# Designing a nanobody against a Trm112 family protein

The target was a Trm112 family protein from Gammaproteobacteria.

Target sequence: MDPRLLEILCCPITRRPLQELKSEVLDRVNKAIASGKVRNHGGAEIHESLAGALVTTDGDLVYPVRDGVPVLLEEECIHWAAFND

Starting nanobody, numbered sequentially along the chain: QVQLQESGGGLVEAGGSLRLSCLGSGLFSSLNAVGWFRQAPGKEREFVASIQKYDGSTNYADSVKGRFTISRDNAKNTVYLQMSSLKPEDTAVYYCAGLKSIYSLVWGQGTQVTVSS

Backbone model:
């Protein structure tokens, strides 16, 4: 990924920089989604696997990427650090 | 497709102000974010400022915080960079970039800003 793509974006909640969610973590997120245990910040259950995602540099707030478009909305993010247990 | 064209560059004295414009044509509204980068002679292109589509959130490089303001006028398909308190170190070619997707940036051709002492 071109690093300048990431410099244009920031987390809408924290204003922190974003990075591409690495494939190993994305696989873990998708396994959690498949188990039916994932809700986004807005409270909606997530049922579809993610083709890609962006995450804050601390690894906590995950934003889906749909059809190459980053969904940078507060209600759409997944609090991954809290779920990681 | 979307094309970007910068304007508003020029020669300005230190301490002065300029406003750069980035005019988009085509599917400008499809850009998820728009940003400004700059490149001084002999240096790498560096991030200056950005504005996000969804909520209008802005981000700035530390070197320009408090001096530069980015804004977006969707009715005119234009993003502005208001520059004030300009320094000779701000001399560069300024590029507008639009984020089509996490895989693709669209670049303008650049506009020269020269800050004389």
């Amino acid at each position: 990924m071109d690093p300048r793509l990431l410099e244009i974006l920031c987390c809408p909640i924290t204003r922190r920089p974003l990075q591409e969610l690495k494939s190993e973590v994305l696989d873990r997120v998708n396994k959690a989604i498949a188990s039916g245990k994932v809700r986004n910040h807005g409270g909606a259950e997530i049922h579809e696997s993610l083709a890609g995602a962006l995450v804050t540099t601390d690894g906590d707030l995950v934003y889906p990427v749909r059809d190459g478009v980053p969904v940078l909305l507060e209600e759409e993010c997944i609090h991954w650090a809290a779920f990681n247990d | 497709q979307v094309q970007l064209q910068e304007s508003g560059g020029g020669l300005v004295e230190a301490g002065g102000s300029l406003r750069l414009s980035c005019l988009g044509s085509g599917l400008f509204s499809s850009l998820n974010a728009v940003g400004w980068f700059r490149q001084a002679p002999g240096k790498e292109r560096e991030f200056v400022a950005s504005i996000q589509k969804y909520d209008g959130s802005t981000n700035y490089a530390d070197s320009v915080k408090g001096r530069f303001t980015i804004s977006r006028d969707n009715a005119k398909n234009t993003v502005y960079l208001q520059m004030s308190s300009l320094k000779p170190e701000d001399t560069a070619v300024y590029y507008c970039a639009g984020l089509k997707s996490i895989y693709s940036l669209v670049w303008g051709q650049g506009t020269q800003v020269t800050v004389s002492s």

Every structure and binding effect described here was computed, and none was measured.

## 1. S101N

We began in the nanobody's CDR3, where S101 rested against the target's G68. The mutation S101N was predicted to be neutral. Asparagine made the same contact, apparently adding nothing useful, and the starting design remained the running best.

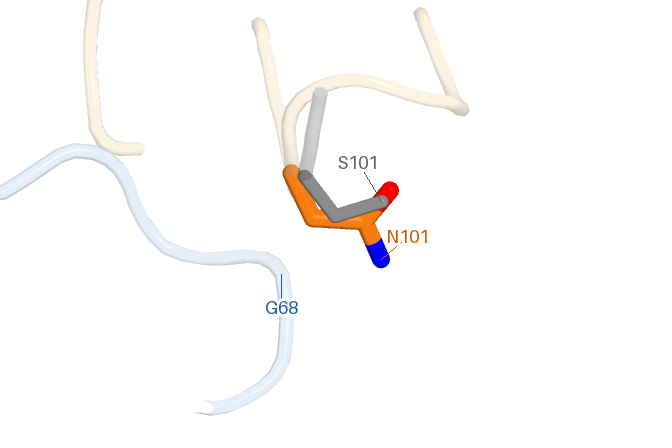
S101N beside target G68, with the old side chain in gray, the new one in orange and target residues in blue. In every panel, a dashed line is a polar contact in that particular model; a bond that most other predictions lack is treated as absent in the text.

## 2. I102W

Next door, I102 nestled among target M1, V65, G68 and P70, and its backbone hydrogen-bonded to that of G68. With I102W, predicted affinity decreased. The variant could not be placed on the target with confidence, but tryptophan was plausibly too bulky for this spot. Isoleucine stayed.

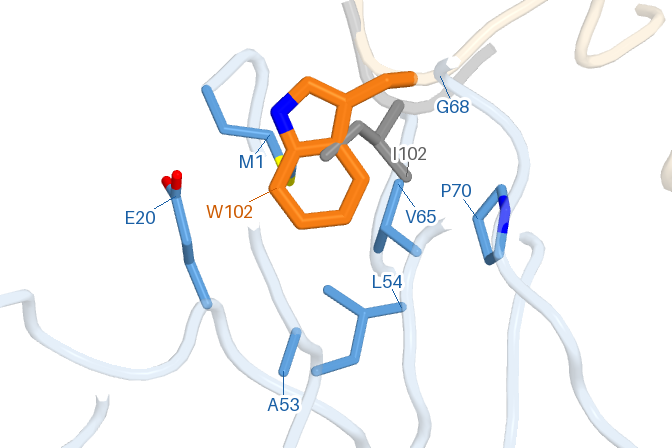
I102W with target M1, V65, G68 and P70 among the residues drawn.

## 3. D55N

In CDR2, D55 only grazed the target's P12. D55N left predicted binding unchanged. Asparagine grazed P12 too, suggesting that the negative charge mattered little on so short a side chain. We kept the running best.

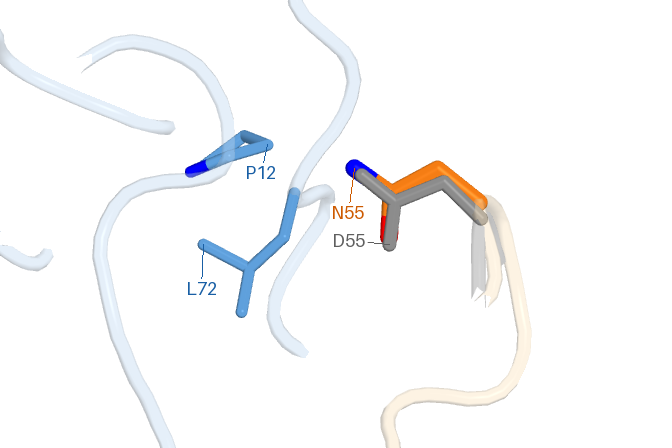
D55N near target P12 and L72.

## 4. L105Y

Back in CDR3, L105 lay against R4 and L5 on a target helix. L105Y was predicted to diminish binding. No reliable bound structure emerged, so we can only infer that a large, rigid ring fitted the helix less well than leucine. The mutation was dropped.

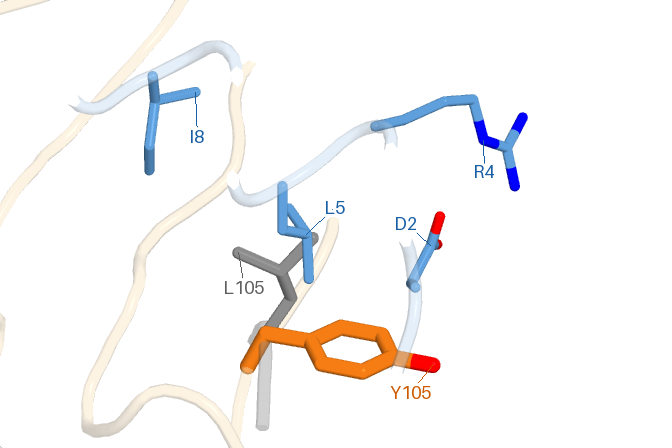
L105Y with target D2, R4, L5 and I8.

## 5. Q52L and D55M

This step changed two CDR2 residues: Q52, which hydrogen-bonded to the backbone of target C10, and D55, which skimmed target P12. Together, Q52L and D55M were expected to enhance affinity.

L52 gave up the hydrogen bond but settled against target L9, C10, P12 and L72, while M55 reached P12, L73 and E74. The nanobody's S57 also came to touch P12. Covering this largely nonpolar patch with nonpolar side chains probably paid off, although we cannot divide the credit. The double mutant became the running best.

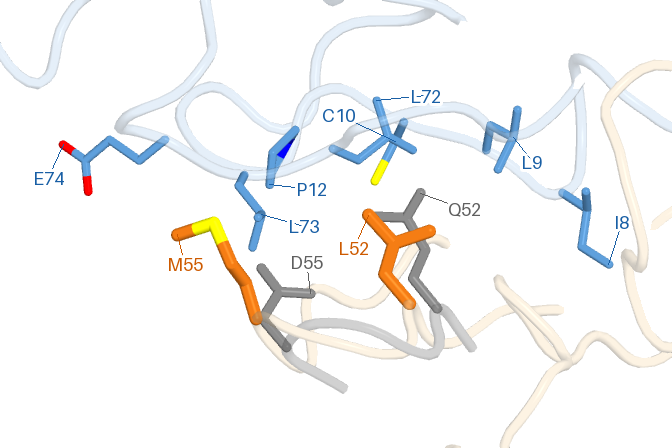
Q52L and D55M with target L9, C10, P12, L72, L73 and E74.

## 6. L99S

In the running best, L99 of CDR3 contacted target L5, I8, L9 and P70. L99S was predicted to be deleterious. Serine retained only I8, and the nanobody's S101 lost its contact with target G68. Such a small side chain likely left a hydrophobic hollow unfilled, and we kept leucine.

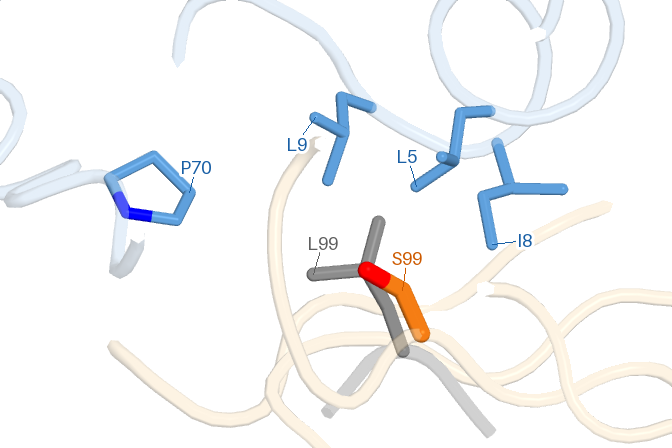
L99S among target L5, I8, L9 and P70.

## 7. S101R and I102N

Here S101R and I102N altered the CDR3 pair that met target G68, with I102 also touching M1, V65 and P70. Predicted affinity fell sharply, and the modelled complex was too uncertain to read. A polar asparagine may have suited the greasy site poorly, or arginine may have been hard to accommodate. Neither was tried alone, and neither was kept.

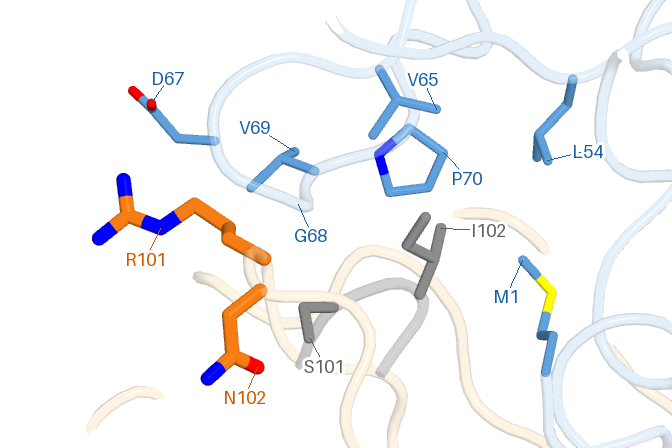
S101R and I102N, laid onto the earlier design's pose, near target M1, V65, D67, G68 and P70.

## 8. Y54P and T58N

In CDR2, Y54 leaned on target L73, and the backbone of T58 hydrogen-bonded to target R15. With Y54P and T58N, predicted binding was reduced.

N58 preserved the backbone bond, but P54 hardly reached L73. The nanobody's N32, M55 and S57 also lost contacts with target P70, E74 and P12, respectively. Proline may have distorted the loop, though the paired change leaves that uncertain. We discarded both.

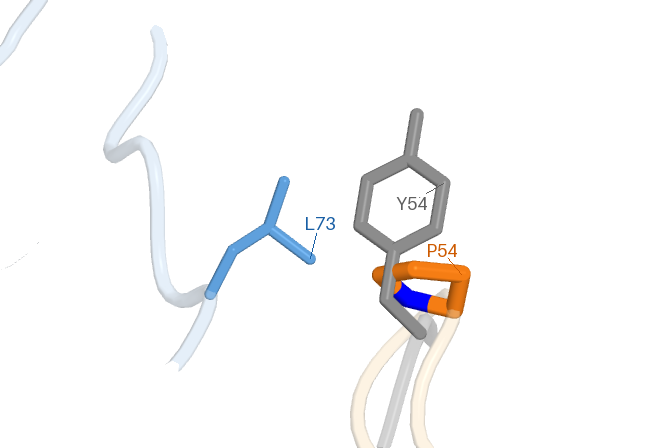
Y54P beside target L73.

## 9. I102V

We returned to I102, in its site formed by target M1, V65, G68 and P70. I102V was predicted to have essentially no effect on binding. Valine held all those contacts and the backbone bond to G68. With the earlier variants, this suggested a preference for a modest, branched hydrophobic residue. The running best retained isoleucine.

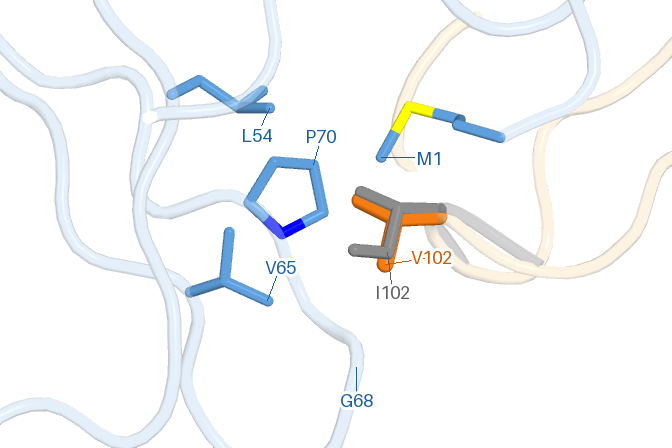
I102V with target M1, L54, V65, G68 and P70.

## 10. L52V

The nanobody's L52 spanned target L9, C10, P12 and L72. Shortening it through L52V was expected to reduce affinity. Valine merely brushed I8, L9 and L72, and the contacts of nanobody N32, M55 and S57 with target P70, E74 and P12 disappeared. Hydrophobicity alone seemed insufficient without leucine's reach, so L52 stayed.

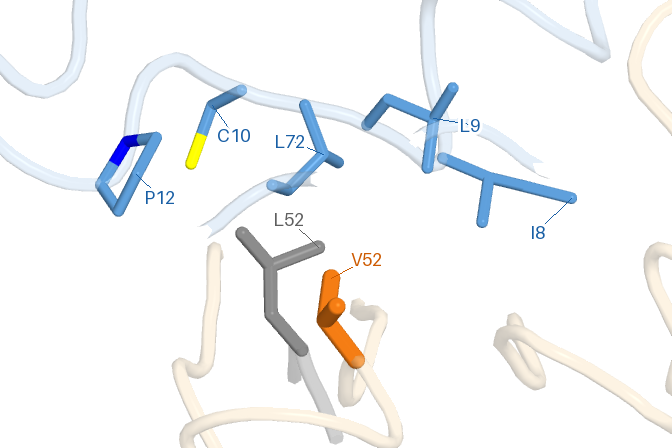
L52V with target I8, L9, C10, P12 and L72.

## 11. L99H

This step revisited L99, still surrounded by target L5, I8, L9 and P70. L99H was predicted to boost binding.

Histidine kept those neighbors and added a hydrogen bond to the backbone of L5. Unlike serine, it was apparently large enough to fill the space while offering a polar group to the main chain. Although nanobody S101 and I102 loosened from target G68 and M1, respectively, this became the running best.

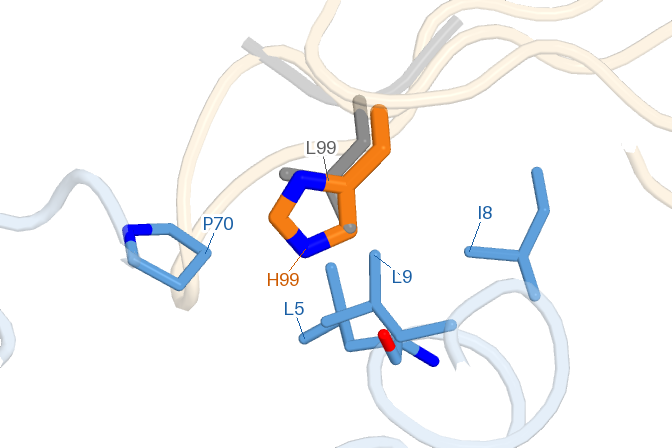
L99H among target L5, I8, L9 and P70.

## 12. Y54E and S104Q

Y54 in CDR2 sat against target L73, while S104 in CDR3 lightly touched target L5. When Y54E and S104Q were combined, predicted affinity increased. E54 still lay against L73, and Q104 still only skimmed L5, so the contacts did not explain the gain or assign it to either mutation. Both were carried forward.

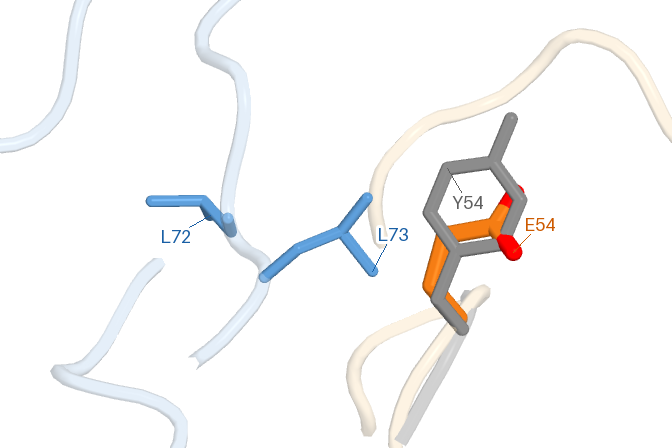
Y54E near target L72 and L73.

## 13. M55D and Q104N

M55 covered target P12, L73 and E74, whereas Q104 had just a glancing contact with target L5. The pair M55D and Q104N was predicted to be strongly deleterious.

D55 barely reached P12, and the nanobody's S57 lost both its contact with P12 and a hydrogen bond to that residue's backbone. N104 still grazed L5. The structure thus pointed toward position 55, where a short acid had replaced a long nonpolar chain near the target's acidic E74, but this step did not isolate it. The running best stood.

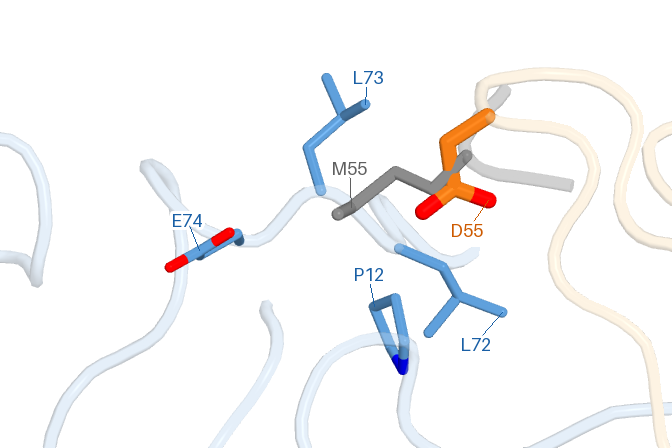
M55D with target P12, L72, L73 and E74.

## 14. S101N

By now, nanobody S101 made only faint contact with target L5 and G68. We tried S101N in this new setting, and predicted binding was unchanged. Asparagine additionally brushed V69, while the bond from nanobody H99 to the target's L5 backbone vanished, a caution against crediting that bond too heavily. Serine stayed.

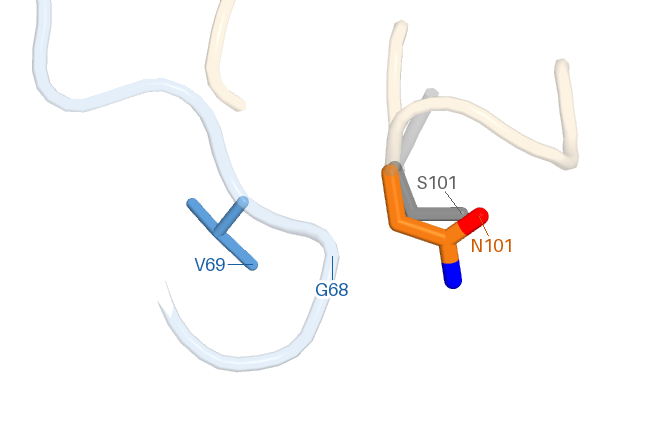
S101N near target G68 and V69.

## 15. N32V

In CDR1, N32 hovered at the edge of target V69 and P70. N32V was predicted to be beneficial. Valine sat against target L72, which the nanobody's L52 also touched. Trading a loosely engaged amide for a nonpolar group probably extended the hydrophobic contact, and the variant became the running best.

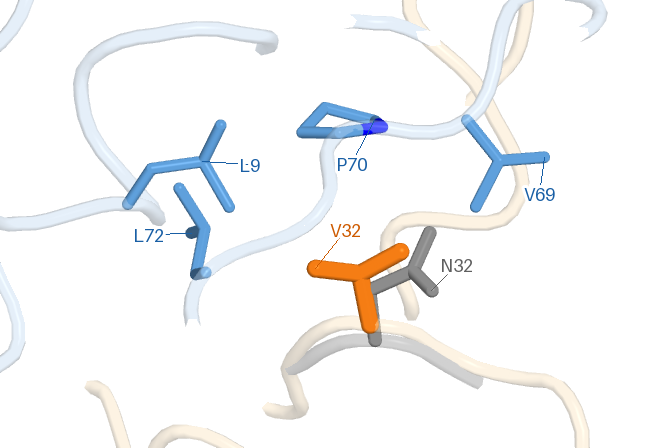
N32V with target L9, V69, P70 and L72.

## 16. L52I and L105F

L52 lay across target L9, C10, P12 and L72, and L105 against target R4, L5 and I8. L52I with L105F was expected to reduce affinity greatly, and no trustworthy binding geometry was obtained. Either could have been responsible: isoleucine branches near the backbone, as valine did at 52, and phenylalanine carries a ring, as tyrosine did at 105. Both leucines stayed.

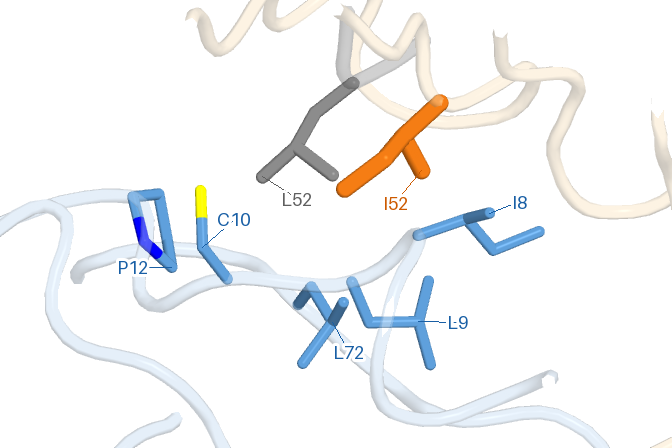
L52I with target I8, L9, C10, P12 and L72.

## What this target wants from a binder

The best design overall came from step 15 and carried N32V, Q52L, Y54E, D55M, L99H and S104Q. Its interface was modelled with confidence, and its predicted binding was much improved over the start.

Final sequence: QVQLQESGGGLVEAGGSLRLSCLGSGLFSSLVAVGWFRQAPGKEREFVASILKEMGSTNYADSVKGRFTISRDNAKNTVYLQMSSLKPEDTAVYYCAGHKSIYQLVWGQGTQVTVSS

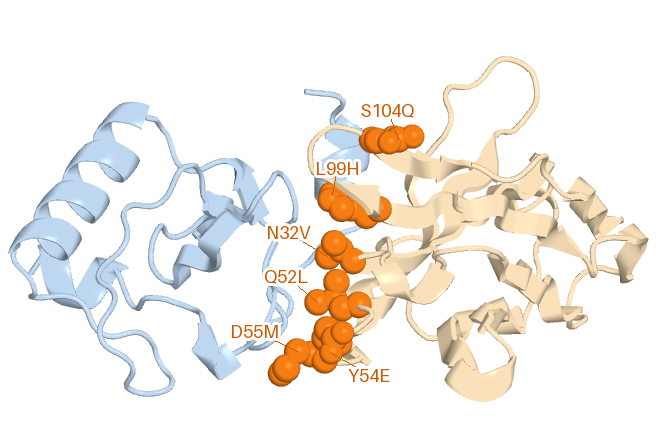
The final complex, with the target in pale blue, the nanobody in pale orange and side chains that differ from the start as orange spheres.

The predictions favored well-fitted nonpolar cover for the target's loops around L9, C10, P12, L72 and L73. On the nanobody, that meant valine at 32, leucine at 52 and methionine at 55. For the target's L5, I8, L9 and P70, they favored histidine at 99, with both bulk and a polar group. Position 102 accepted isoleucine or valine against target V65, G68 and P70, and leucine at 105 suited the target's helix.

Nanobody F37, F47 and W107 also met that helix, and S50 hydrogen-bonded to its backbone, but these were never varied. Position 101 tolerated serine or asparagine, while E54 and Q104 were favored as a pair for unclear reasons.

The predictions argued against aromatic rings at 102 or 105, serine at 99, and branching close to the backbone at 52. Proline at 54, asparagine at 102 and a return to aspartate at 55 also looked risky, though each was tested only alongside another mutation.